# Minibinder mutations against a cyclodeaminase/cyclohydrolase domain

The target is a cyclodeaminase/cyclohydrolase domain-containing protein from unclassified Candidatus Omnitrophota.

Target sequence: MKPFRNYSLSEYTRVLSLKVPAPGGGSAAAVTAALGAALLSMVANYSFGKTGSRVKERKIKDCLRTSEQLRRRFLALVDLDAKAYLNFVKTRGAAPAKRNAARRKAAEVPMEVCKLCYKAVQLSPKLVLYGNKNLICDVRVALELLVAAFNAARVNVEINR

Starting binder: DKFRRFSYSVLDFPDLIFKYIRFVEKKKKNGDDDDDDELVEEFEKKLQKKLKEIKKAFKELDEEFNIEEF

The two are predicted to dock like this:
Amino acid sequence: MKPFRNYSLSEYTRVLSLKVPAPGGGSAAAVTAALGAALLSMVANYSFGKTGSRVKERKIKDCLRTSEQLRRRFLALVDLDAKAYLNFVKTRGAAPAKRNAARRKAAEVPMEVCKLCYKAVQLSPKLVLYGNKNLICDVRVALELLVAAFNAARVNVEINR
Amino acid sequence: DKFRRFSYSVLDFPDLIFKYIRFVEKKKKNGDDDDDDELVEEFEKKLQKKLKEIKKAFKELDEEFNIEEF
């Protein structure tokens, strides 16, 4: 079975809608965050040649590098969330210590999504200030998606606290 | 708690950016002084202050959960 991050949009959303143990809401939050990061990358890509300054060009290039690292990591978390949940489900009936350890391990994924959403939103000031002003609305769309992903992942962090 | 403080800081941050976006859009619509460096500097100061608050909350949270840094 291929990783969920390699599913088409149609395949992923269909599987997400089914009565199956994975993927679930935490995986969906990671997908949403990946879309937000991708939009930040898009804005950075459209900003090259528009800054008028070698210093600003370098700052946009650093934003692109970081947003692409984040996009790829969010995609990995799509599958890591599913794996962690399935591993936790396998502890049904195990000793409380083993089950609690698996639950804490599973909570690390949505916590990472939250922290990486914060790192992604930190790129937005540079894109707003130094980037292509014609795409400022796309920075706003990216922020809305990253906030939504943050809030979605937070549900799973709070349930496991 | 530490996660709640982190969450509030992160959720407030986009609002600062949205406010600045609206300000920039309003200046373009009025077609006047778009070289107001004082307003850009004021925005950057508010941004740096907010980022410092979020960094503190993030560090405290990371110590609680011992989550690997990106």
């Amino acid at each position: 079975m291929k990783p969920f991050r390699n599913y088409s949009l149609s395949e992923y959303t269909r599987v997400l809608s089914l009565k199956v143990p994975a993927p679930g809401g935490g995986s969906a939050a990671a997908v949403t965050a990946a879309l937000g990061a991708a939009l930040l990358s898009m804005v950075a890509n459209y900003s090259f040649g528009k800054t008028g300054s070698r210093v600003k060009e370098r700052k946009i290039k650093d934003c692109l590098r970081t947003s692409e690292q984040l996009r790829r990591r969010f995609l990995a978390l799509v599958d890591l969330d599913a794996k962690a949940y399935l591993n936790f489900v396998k502890t049904r009936g195990a000793a409380p210590a083993k089950r609690n350890a698996a639950r804490r391990k599973a909570a690390e994924v949505p916590m990472e999504v939250c922290k990486l959403c914060y790192k992604a939103v930190q790129l937005s000031p540079k894109l707003v200030l130094y980037g292509n002003k014609n795409l400022i609305c796309d920075v706003r769309v990216a922020l809305e998606l990253l906030v939504a992903a943050f809030n979605a992942a937070r549900v799973n962090v709070e349930i496991n606290r | 708690d530490k996660f709640r403080r982190f969450s509030y800081s992160v959720l407030d941050f986009p609002d600062l950016i949205f406010k600045y976006i609206r300000f920039v859009e309003k200046k373009k619509k009025n077609g006047d002084d778009d070289d107001d460096d004082e307003l850009v500097e004021e925005f950057e100061k508010k941004l740096q202050k907010k980022l410092k608050e979020i960094k503190k909350a993030f560090k405290e949270l990371d110590e609680e959960f011992n989550i690997e840094e990106f």

All structures here are modeled, and every effect on binding is a prediction rather than a measurement.

## The two binder helices

Binder mutant F18->E + E69->W is predicted to diminish binding, so the starting design remains the reference. F18, in helix 1, lies against target R140, L143 and E144, while loop residue E69 has no consistent partner. The mutant cannot be placed reliably on the target. Putting a charge beside a leucine is the likelier problem, though neither mutation is tested alone.

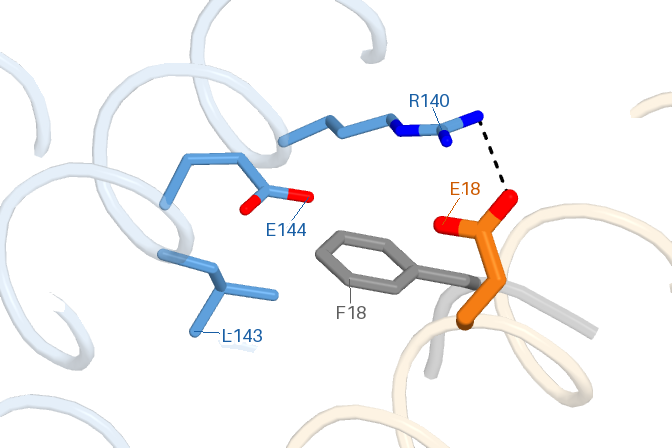
F18->E near target R140, L143 and E144, with the old side chain in gray, the new one in orange and target residues in blue. Dashes in these pictures mark polar contacts in a single prediction; the text follows the consensus of the predictions, so the two can differ.

With P14->A, computed binding goes up, and this mutant becomes the reference. The proline rests on target V147, whereas alanine only grazes target V121 and V147. Farther along helix 1, F18 gains target V147, I21 gains target V139 and E25 reaches target C137, although the salt bridge from binder E64 to target R161 is lost. Proline interrupts helical hydrogen bonding, so removing it probably lets the helix settle better.

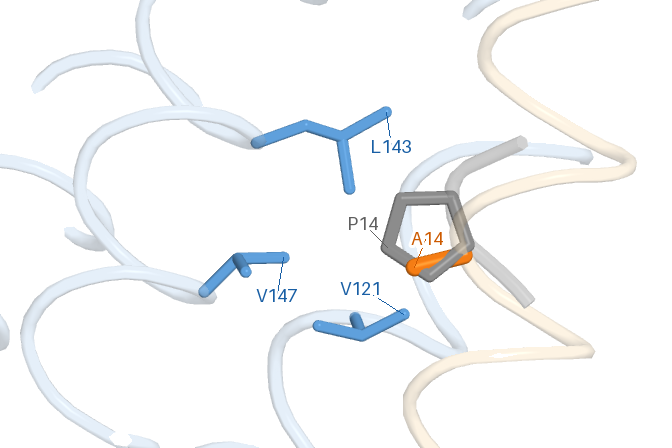
P14->A beside target V121, L143 and V147.

V40->S + D62->S leaves computed binding about level and is not kept. In helix 2, either side chain at position 40 only brushes target L129. S62 gives up the salt bridge to target K115, but binder E68 gains a backbone hydrogen bond with that lysine, which may compensate.

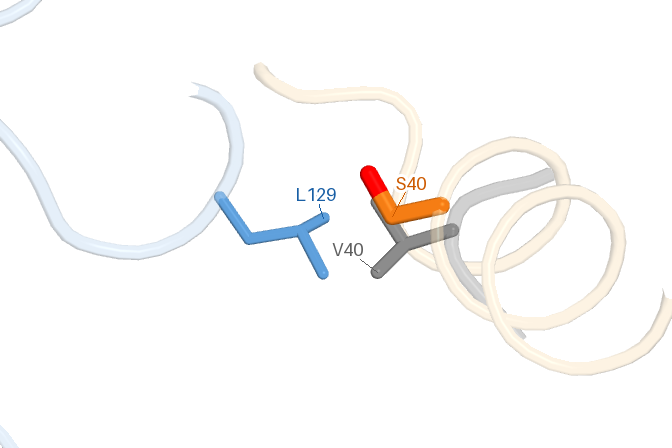
V40->S next to target L129.

F3->Y is disfavored by the calculation and dropped. Near the start of helix 1, F3 sits among target M111, C114, R154 and V157. Tyrosine loses target C114 and meets target E158 and R161, suggesting that its hydroxyl steers the ring toward more polar surroundings.

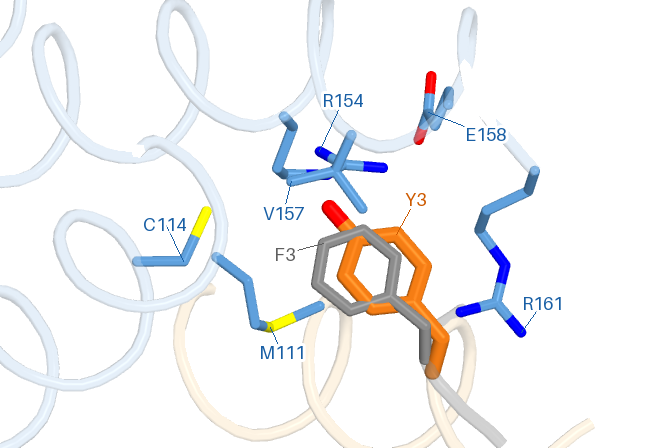
F3->Y among target M111, C114, R154, V157, E158 and R161.

F58->Y is predicted to stabilize the complex and joins the reference. Both rings lie against target K115 and Y118. Elsewhere on helix 2, L51 picks up target Y118 and E64 recovers its salt bridge to target R161. A hydroxyl may be comfortable beside these partly polar neighbors, but the ring's unchanged contacts do not explain the gain.

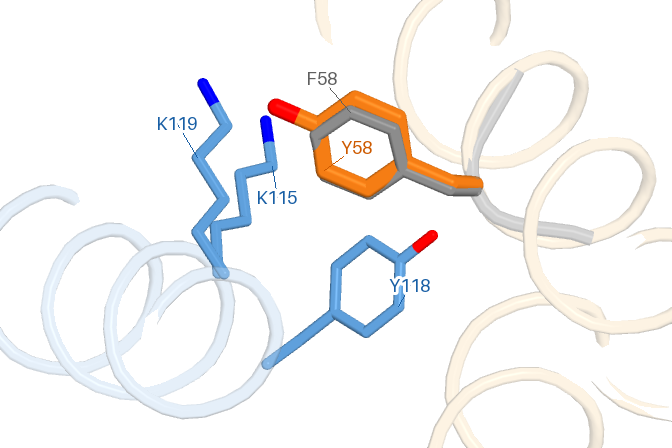
F58->Y alongside target K115, Y118 and K119.

The mutant D1->R + F65->M is expected to be a weaker binder, and the reference stands. D1 forms a salt bridge with target R161, which R1 hardly reaches. Position 65 trades target E108 for target M111, and binder F3 loses target E158 and R161. Replacing an attractive charge pair with two arginines is a plausible cost, but it cannot be separated from the effect of the methionine.

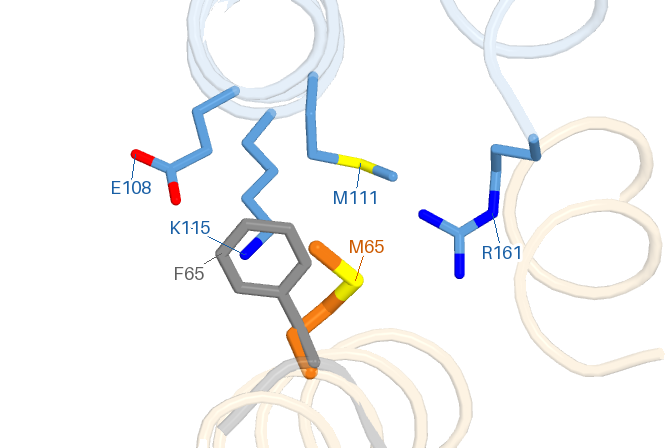
F65->M near target E108, M111, K115 and R161.

## The contact face of helix 1

R22->K makes little difference to computed binding and is set aside. R22 presses against target R140 despite their like charges, while lysine makes only marginal contact. Reduced repulsion and reduced packing may cancel.

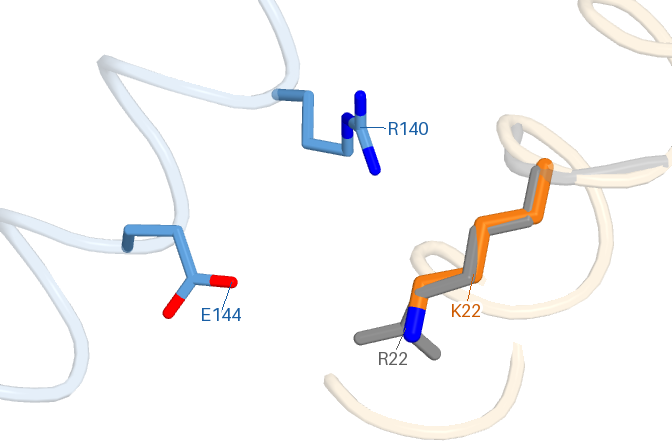
R22->K facing target R140 and E144.

The calculation is similarly indifferent to Y20->F, so Y20 stays. Phenylalanine keeps target V128 and L129 and adds target P125, while neighboring binder residues both gain and lose contacts. On this nonpolar patch, the hydroxyl appears dispensable.

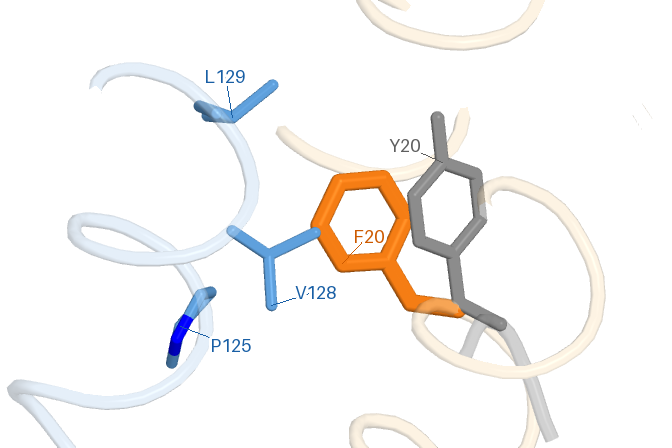
Y20->F against target P125, V128 and L129.

Computed binding goes down with F13->H, which is not carried forward. F13 covers target V121 and Q122, but histidine retains only a light touch on the glutamine. The smaller, more polar ring probably shields the valine less well. Binder Y20 also loses target L129, and I21 loses target I136, despite some new contacts nearby.

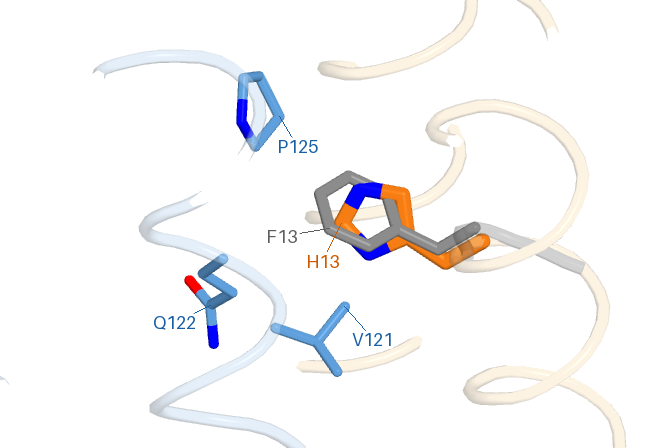
F13->H by target V121, Q122 and P125.

F3->Y + E25->M is predicted to destabilize the complex severely and is discarded. Y3 again loses target C114, and this time target R154 too. At the far end of helix 1, M25 keeps contact with target C137 but cannot replace the salt bridge from E25 to target R140. F3->Y is already unfavorable alone on an earlier reference, and the missing charge pair plausibly adds to that cost.

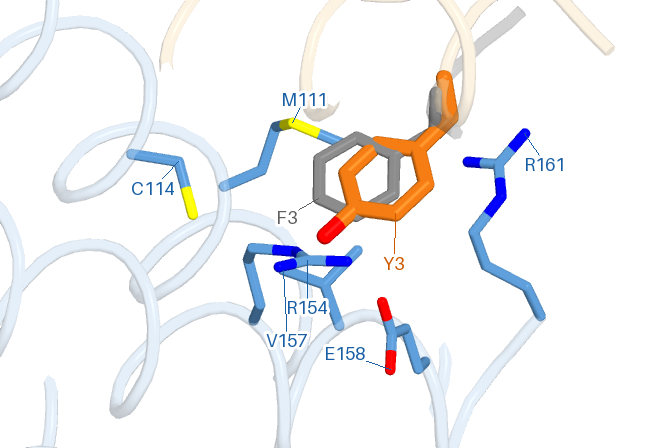
F3->Y surrounded by target M111, C114, R154, V157, E158 and R161.

## The connecting loop and nearby helix 2

D35->P + E44->T is predicted to boost binding, and both mutations enter the reference. Loop position 35 has no lasting target contact in either form. E44 leans on target L129, which the shorter threonine only skims, and binder R22 loses its like-charge contact with target R140. Relief of that repulsion or a stiffer loop could help, but the contacts give no clear explanation, and neither mutation can be credited alone.

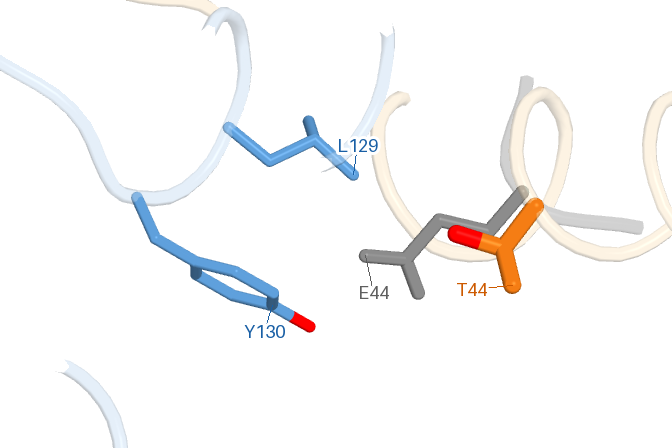
E44->T near target L129 and Y130.

With D33->G, computed binding is essentially unchanged, and the reference keeps D33. Neither residue engages the target steadily, and no contacts change elsewhere, as suits a loop position outside the interface.

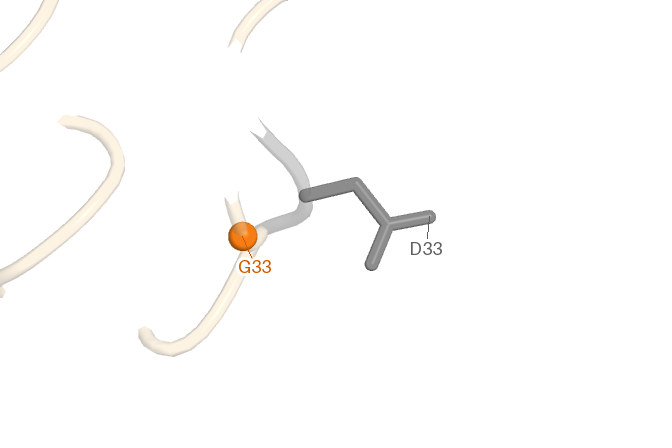
D33->G in the binder loop, with no target residue near enough to show.

## Side chains facing the target helices

S7->D + E25->K is strongly disfavored by the calculation and is not retained. In the reference, the small S7 fits against target F150 and R154, and E25 pairs with target R140. The mutant has no dependable modeled placement, so its contacts are unknown. Aspartate may bury a charge against the aromatic ring, lysine may repel target R140, or both.

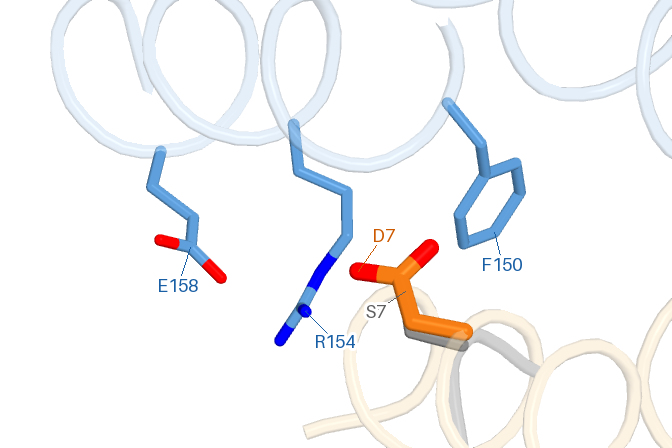
S7->D near target F150, R154 and E158, with the mutant overlaid on the reference pose.

E25->R is predicted to diminish binding, so glutamate stays. Arginine loses the salt bridge to target R140 and scarcely meets target C137. The binder also shifts: D1 pairs with target R154, and F3 leaves target M111, V157 and E158 for target F150. This single mutation supports the inference that the negative charge matters, consistent with the double mutants carrying methionine or lysine here.

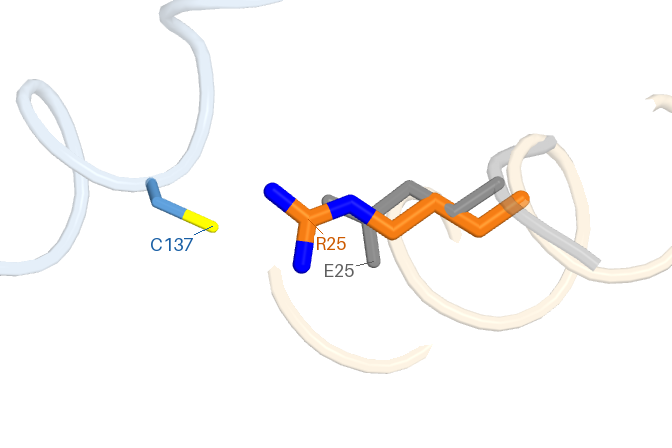
E25->R beside target C137, with the previous binder overlaid on the new pose.

F65->Y is expected to bind about as well as the reference and is left out. F65 contacts target M111 and R161, whereas tyrosine finds no stable partner, and binder E64 loses its salt bridge to target R161. These losses carry no evident cost, so this end of helix 2 may contribute little.

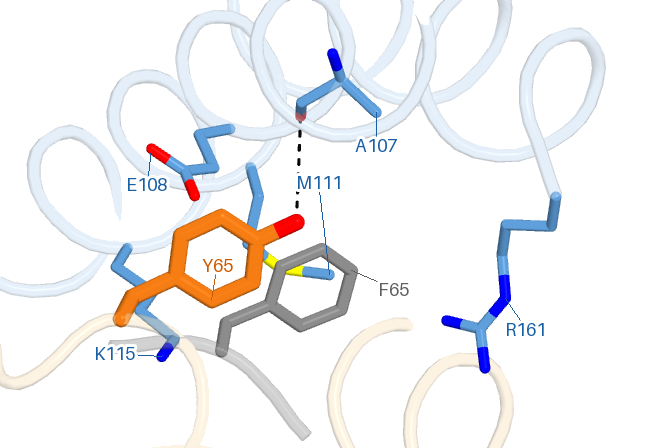
F65->Y near target A107, E108, M111, K115 and R161.

Computed binding goes up for F13->Y + D33->G, and both mutations are kept. Y13 lies on target V121 and Q122 just as F13 does, and G33 stays clear of the interface. Since D33->G alone is neutral on the same reference, tyrosine is the likely contributor, though the two could act together. Unlike histidine, it preserves the six-membered ring. Its hydroxyl may suit the polar surroundings of target Q122, but no new contact confirms this.

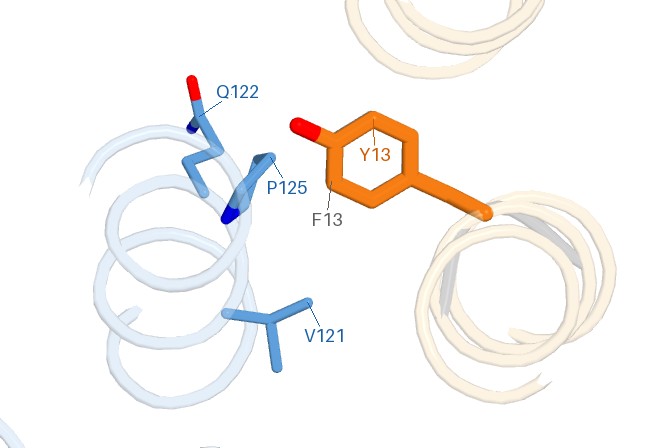
F13->Y next to target V121, Q122 and P125.

## The whole interface

This last mutant is the best design, carrying P14->A + F58->Y + D35->P + E44->T + F13->Y + D33->G. It is expected to be a far stronger binder than the starting design, and its interface is modeled with confidence.

Final binder: DKFRRFSYSVLDYADLIFKYIRFVEKKKKNGDGDPDDELVEEFTKKLQKKLKEIKKAYKELDEEFNIEEF

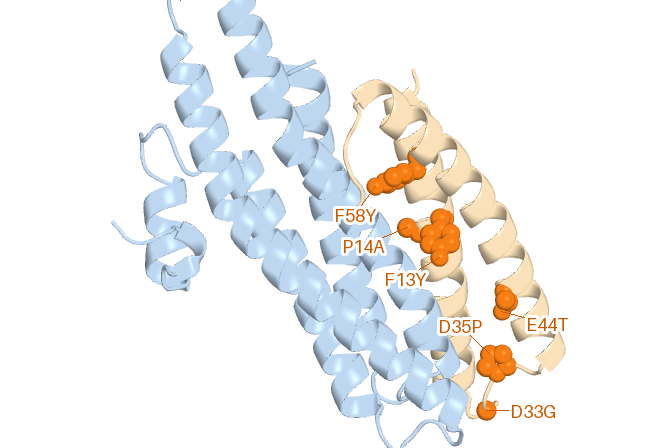
The final complex, with the target in pale blue, the binder in pale orange and side chains that differ from the start as orange spheres.

The predictions favor a long, mostly nonpolar face on helix 1. At one end, phenylalanine at binder position 3 fits by target M111, C114 and V157, while F6, the small S7, V10 and L11 gather around target F150. In the middle, position 13 favors a large aromatic ring over target V121 and Q122, with tyrosine the best of those tried, and I17 and F18 cover target L143. Farther along, tyrosine or phenylalanine at position 20 suits target V128 and L129, and I21 and V24 meet target I136.

Helix 2 adds nonpolar side chains, with F43 and L47 on target P125 and L51 and I54 on target Y118. Tyrosine is preferred at position 58, beside target K115 and Y118. Acidic binder residues flank the interface: E25 pairs with target R140, and D1, on less direct evidence of its value, with target R161.

The calculations argue against proline at binder position 14, tyrosine at 3, histidine at 13 and loss of the negative charge at 25. Acidic residues at 7 or 18 and arginine at 1 also look risky, although each appears only in a double mutant.